Client: What surface of the target does this binder cover?

Consultant: A mostly helical patch on a DUF4219 domain-containing protein from Araneus ventricosus. All structures and binding changes here are computed predictions, not laboratory observations.

Client: The target sequence is: MNMPAESSPFAFPKLDGSNYTSWKEDMKIVLMARGCWSFIIGEDKPYPEQATEKEKIEYDWRKQRCYTTIYQGIERKFLPLIRHTTDGKEAWNILKSNFGPTSKDRLAVLSD

The starting minibinder, of 81 residues, is: GISDEELKKFLEEIKDDPWAIFDLDGDEAYEVLKDLFKKFVASGDFDISKYKSEEDAFLIMFKAFGKNPELLMEFLAKVLQ

Computed backbone of the complex, before any changes:
Amino acid sequence: MNMPAESSPFAFPKLDGSNYTSWKEDMKIVLMARGCWSFIIGEDKPYPEQATEKEKIEYDWRKQRCYTTIYQGIERKFLPLIRHTTDGKEAWNILKSNFGPTSKDRLAVLSD
Amino acid sequence: GISDEELKKFLEEIKDDPWAIFDLDGDEAYEVLKDLFKKFVASGDFDISKYKSEEDAFLIMFKAFGKNPELLMEFLAKVLQ
Repeated sequence: MNMPAESSPFAFPKLDGSNYTSWKEDMKIVLMARGCWSFIIGEDKPYPEQATEKEKIEYDWRKQRCYTTIYQGIERKFLPLIRHTTDGKEAWNILKSNFGPTSKDRLAVLSD
Repeated sequence: GISDEELKKFLEEIKDDPWAIFDLDGDEAYEVLKDLFKKFVASGDFDISKYKSEEDAFLIMFKAFGKNPELLMEFLAKVLQ
């Protein structure tokens, strides 16, 4: 029986600094299932064209869920990297910058 | 529906992690926050006289919360203290 290092609310491990490539692909699937992936890849536009008031409210709430979904998927020691934004796209890009292929030296400083 | 007991339990849980409000779907969050707003108005801490109705005032606030979640965090801090 394998012992998980940290409990995840998802069917894959939380981002731990060594698993960014697999985490990114798994988290993308979760964001797609929750209707949030478009916020990561789309332009920062206020609303879909001709959105009703109900659709605007649902859009705004779903946009915030994008951020909180990402928040739930990273280990607690990395929350300070994104804690001061509420924008899921910004959080995603911060994590890419810190854990992407060219950023391993920065992780050694944070891991202490 | 959410009972008064379930609401009280949920509100105690989110005192320590208020961002968890967004884990609710929008319809559930609307009803939870509407109940908090009714109590807030009833306590006299919010003047609704410039709005068409209490529900209209809350809808305007709920839309603002989705656009600026820091306002929601301020509201939750005020009503859950």

Where do they meet?

Consultant: Binder F22, A29, L33, F62 and L72 gather around target W61. Each variant mutates the template, meaning the best binder so far.

Client: Binder L59, in helix 4, grazes target I57, and L72, in helix 5, rests on W61. What is your verdict on L59D with L72F?

Consultant: Unfavourable; predicted binding goes down. No reliable binding arrangement emerges. The larger ring may crowd target W61, or aspartate may unsettle helix 4.

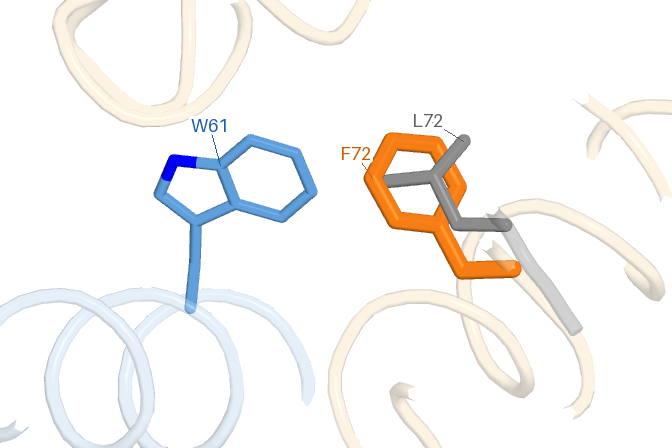
L72F is overlaid on the template's pose beside target W61, with the old side chain gray, the new orange and target residues blue. Each close-up shows one of several predicted models, with close polar atoms joined by dashes; the text goes by what most predictions agree on, which may be fewer bonds.

Client: In helix 2, W19 brushes target T68, while F22 lies against W61, Q64 and T68. How would binding shift with W19Q and F22A?

Consultant: It is predicted to weaken. The binder's placement becomes uncertain, plausibly because two aromatic surfaces disappear.

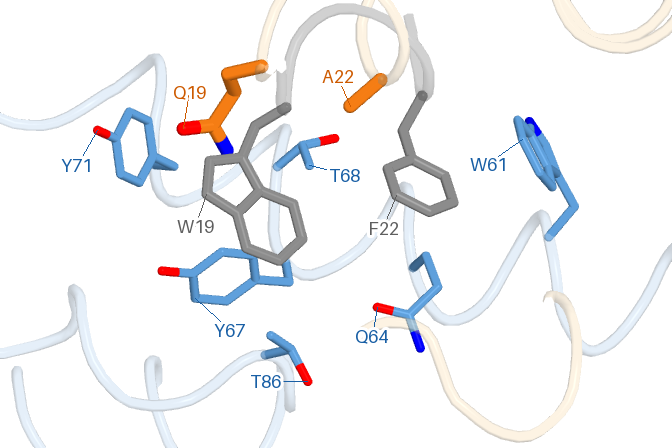
F22A and W19Q are overlaid on the template's pose near target W61, Q64 and T68.

Client: Is F22S with K67N likely to be harmful? Besides that same ring, it replaces a helix 4 lysine skimming target D60 and Q64.

Consultant: Yes, harm is predicted. The model cannot place this variant confidently; serine is probably too small and polar to replace the ring.

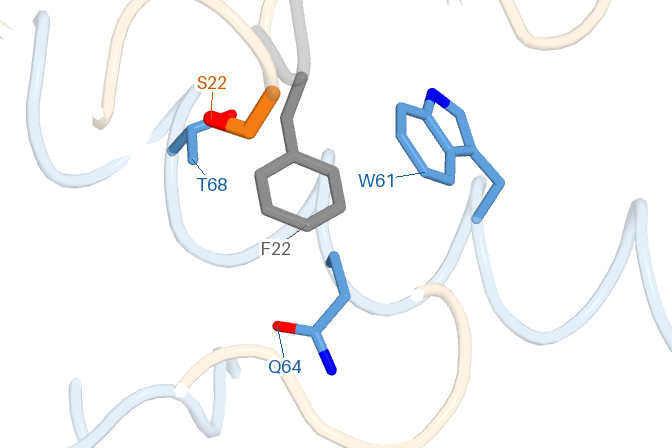
F22S is shown on the template's pose with target W61, Q64 and T68.

Client: What about F22S and K67H together with A29I, whose helix 3 alanine sits against target W61?

Consultant: Unfavourable; modelled binding drops, with no dependable pose. Losing F22 could explain it, though isoleucine might also crowd the target tryptophan.

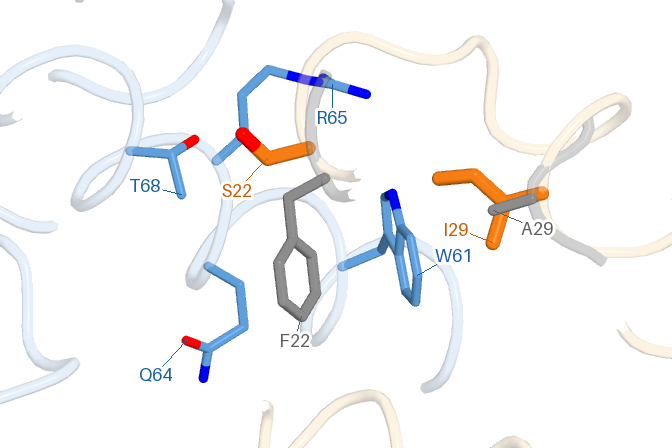
F22S and A29I are shown on the template's pose near target W61, Q64, R65 and T68.

Client: K63, in helix 4, forms a salt bridge with target E53 and touches I57. How would K63R with F22R shift binding?

Consultant: It is expected to weaken, and the docking is unclear. K63R keeps its charge, so I suspect the new charge at 22, but neither mutation is isolated.

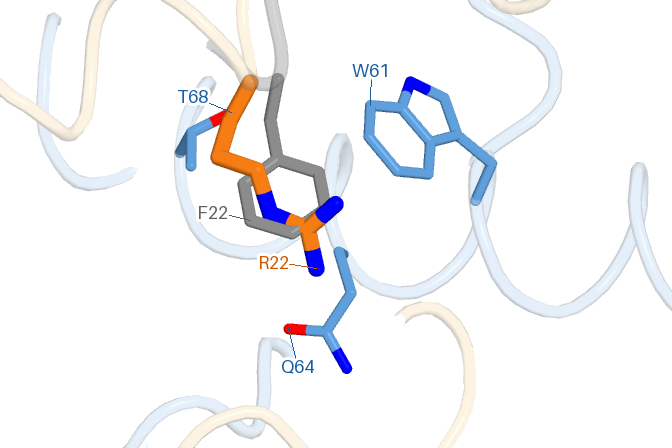
F22R is overlaid on the template's pose beside target W61, Q64 and T68.

Client: Loop residue D25 grazes target W61 and R65; P69, in helix 5, contacts Q64 and T86. Are D25S and P69F likely to hurt?

Consultant: No, a benefit is predicted, and this becomes the template. F69 lies against target Y67 and T68, with a backbone hydrogen bond to Q64. Binder D23 and F65 gain backbone bonds to target R65 and Q64, respectively. S25 still makes little contact, so the new aromatic packing may matter more.

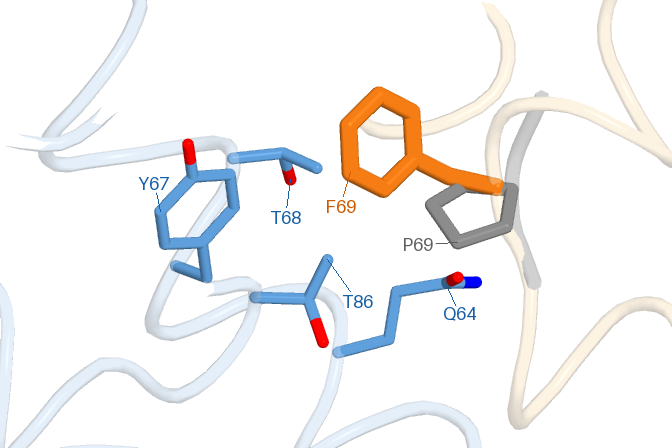
P69F is shown near target Q64, Y67, T68 and T86, with the old binder overlaid on the new pose.

Client: What verdict would you give S25P and F69I, replacing that lightly touching serine and the ring on target Y67 and T68?

Consultant: Unfavourable; computed binding falls, leaving no trustworthy pose. Branched isoleucine may fit poorly where a flat ring lies, or proline may distort the loop.

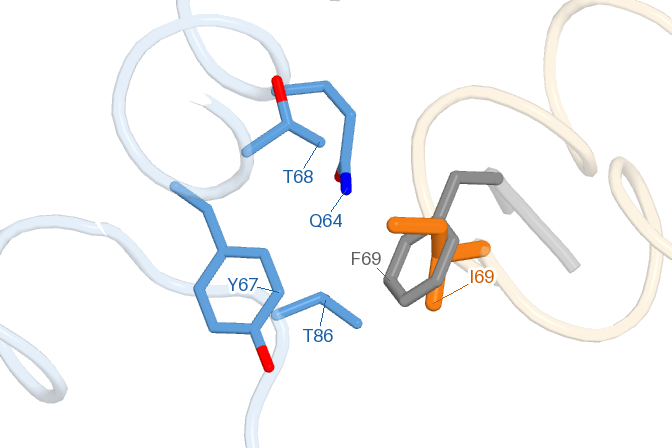
F69I is shown with target Q64, Y67, T68 and T86.

Client: Besides its packing, F22 has a backbone bond to target R65. G66, in helix 4, skims target D60 and Q64, and loop residue N68 has a backbone bond to Q64. How would F22K, G66H and N68Y shift binding?

Consultant: It is predicted to weaken greatly, with no clear placement. Lysine may disrupt the aromatic packing while the added rings crowd target Q64.

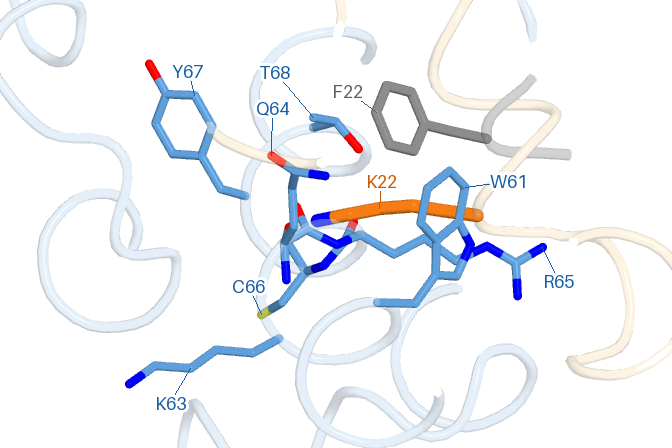
F22K is overlaid on the template's pose near target W61, Q64, R65 and T68.

Client: F65, in helix 4, has a backbone bond to target Q64, and F69 covers Y67 and T68. Are F65Y and F69V likely to be harmful?

Consultant: Yes, the prediction is worse. Y65 keeps its bond and V69 touches the same pair, but backbone bonds vanish between binder position 69 and target Q64, and between binder D23 and target R65. Valine may fill the space less well.

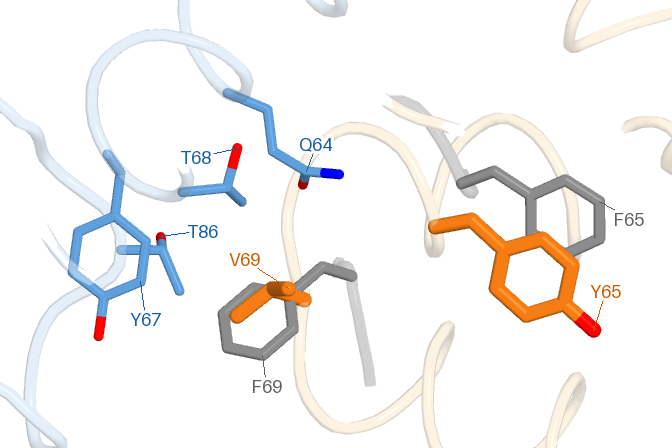
F69V and F65Y are shown with target Q64, Y67, T68 and T86.

Client: D27, in helix 3, has a backbone bond to target E58, with their negative charges close, and G66 hardly reaches D60 and Q64. Your verdict on D27S with G66Q?

Consultant: Very favourable; predicted binding rises sharply, making this the template. S27 keeps the backbone bond and adds another hydrogen bond to target E58. Q66 bonds to target I57's backbone, leans on W61 and has a backbone bond to Q64. Binder F22 and F69 gain packing on target R65 and Y71, respectively, though binder D23 and F69 lose backbone bonds. Relieving repulsion and filling a gap may both contribute.

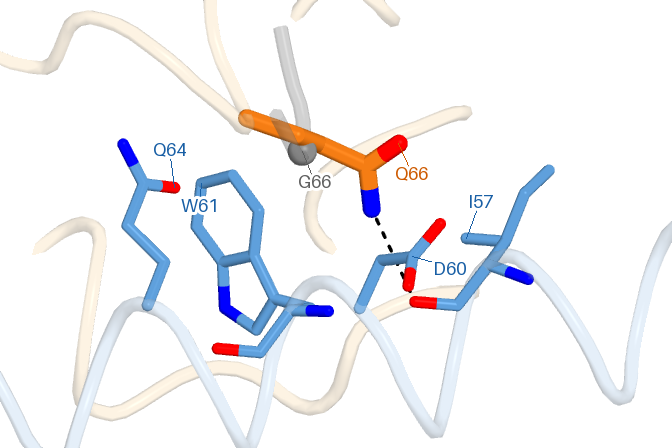
G66Q is shown with target I57, D60, W61 and Q64.

Client: Loop residue L24 has backbone bonds to target W61 and R65, S27 holds E58, and E70, in helix 5, pairs with R83. How would L24E, S27N and E70R shift binding?

Consultant: It is expected to weaken severely, and no convincing pose remains. Reversing the charge facing target R83 probably turns a salt bridge into repulsion, though the other mutations may contribute.

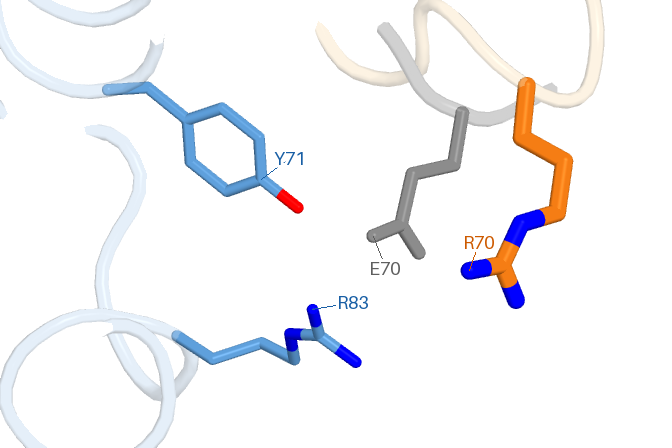
E70R is overlaid on the template's pose beside target Y71 and R83.

Client: Are S27T, F40E and F65Y likely to hurt? S27 bonds to target E58 and F65 to Q64, while F40, in helix 3, has no lasting target contact.

Consultant: No, they are predicted to help, and all three enter the template. T27 and Y65 keep the same bonds and E40 stays off the interface, so the contacts do not explain the gain.

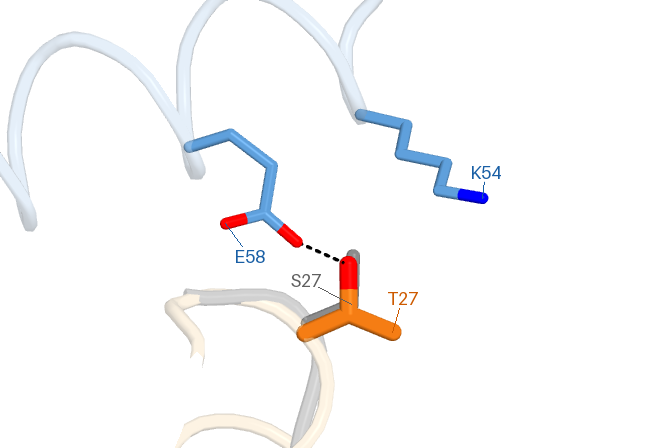
S27T is shown with target K54 and E58.

Client: I21 and F22, in helix 2, both press on target W61, and G26, in helix 3, has a backbone bond to E58. How do you judge I21G, F22M and G26N?

Consultant: Very unfavourable; modelled binding drops steeply, with the placement unresolved. Glycine and flexible methionine probably cradle target W61 poorly, and asparagine may not fit at 26.

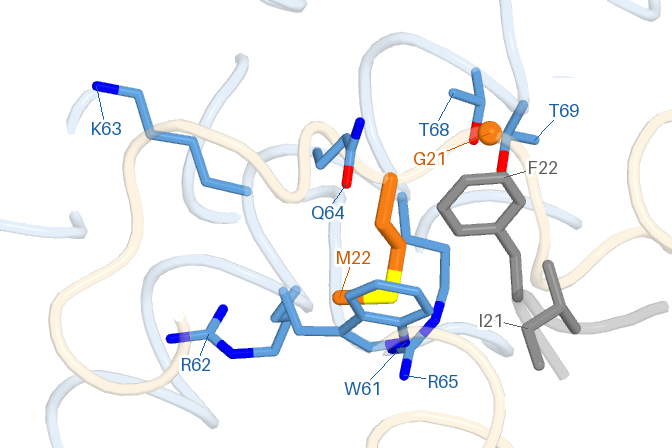
F22M and I21G are overlaid on the template's pose near target W61, Q64, R65 and T68.

Client: W19 now lies across target T68, Y71 and Q72, T27 bonds to E58, and K67 brushes Q64 and T86. What would W19S, T27Y and K67E do to binding?

Consultant: It is predicted to weaken greatly. S19 hydrogen-bonds to target Q72 but lacks tryptophan's packing. Y27 rests on target K54 and keeps only the backbone bond to E58. E67 grazes target T86, and binder F69 leaves target Y67. Reduced aromatic coverage is a plausible cause.

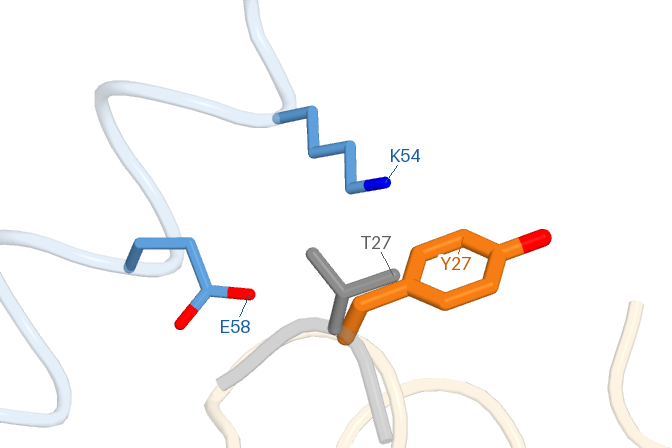
T27Y is shown with target K54 and E58.

Client: F62, in helix 4, contacts target I57 and W61, and F69 spans Y67, T68 and Y71. Are F62W and F69R likely to be harmful?

Consultant: Yes, considerable harm is predicted. W62 keeps both contacts. R69 hydrogen-bonds to target Q64 and retains Y67 and T68 but loses Y71, while binder Q66 trades its bond to target I57 for one to Q64. These polar contacts apparently cannot make up the loss.

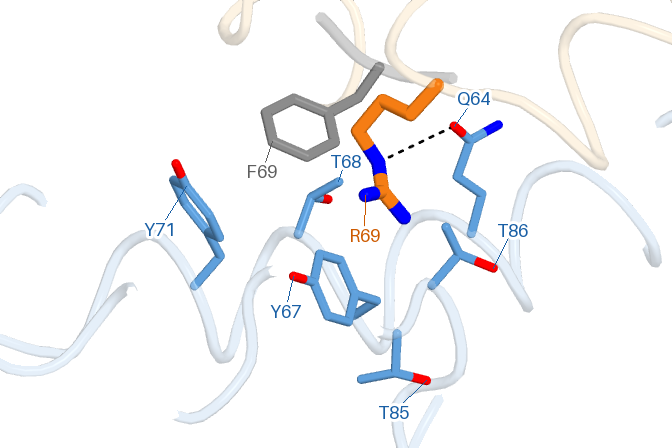
F69R is shown with target Q64, Y67, T68 and Y71.

Client: In helix 3, T27 hydrogen-bonds to target E58 and Y30 leans on I57. Your verdict on T27K with Y30I?

Consultant: Very unfavourable; computed binding falls sharply. Both new residues scarcely reach those partners, although binder K63 gains a salt bridge with target E53. A short hydroxyl side chain may suit target E58 better than a long, oppositely charged one, but the lost tyrosine packing could matter too.

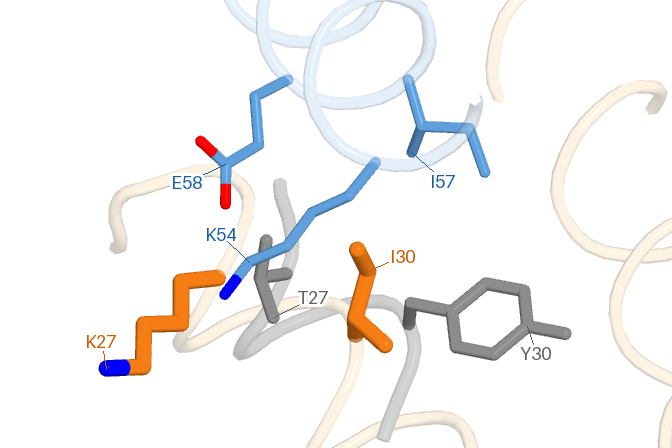
T27K and Y30I are shown with target K54, I57 and E58.

Client: Which design comes out best overall?

Consultant: The one carrying D25S, D27T, F40E, F65Y, G66Q and P69F, predicted to bind far better than the start, with a confidently modelled interface: GISDEELKKFLEEIKDDPWAIFDLSGTEAYEVLKDLFKKEVASGDFDISKYKSEEDAFLIMFKAYQKNFELLMEFLAKVLQ

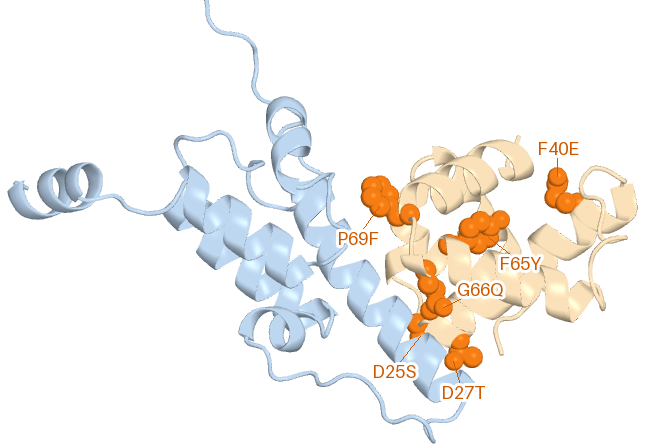
The final complex shows the target in pale blue, the binder in pale orange and side chains differing from the start as orange spheres.

Client: What does this target want from a binder?

Consultant: The predictions favour nonpolar side chains around target W61, supplied by binder I21, F22, A29, F62 and L72. They also favour aromatics at binder 19 and 69, over target T68 and Y71, and at 30, against target I57. The preferred polar partners are serine or threonine at 27 for target E58, glutamine at 66 for target I57's backbone, and acids at 23 and 70 for target R34 and R83.

They argue against replacing binder F22, swapping F69 for a branched or charged residue, putting long side chains at 27, or facing target charges with like charges. Because every variant combines mutations, each single-position preference remains an inference.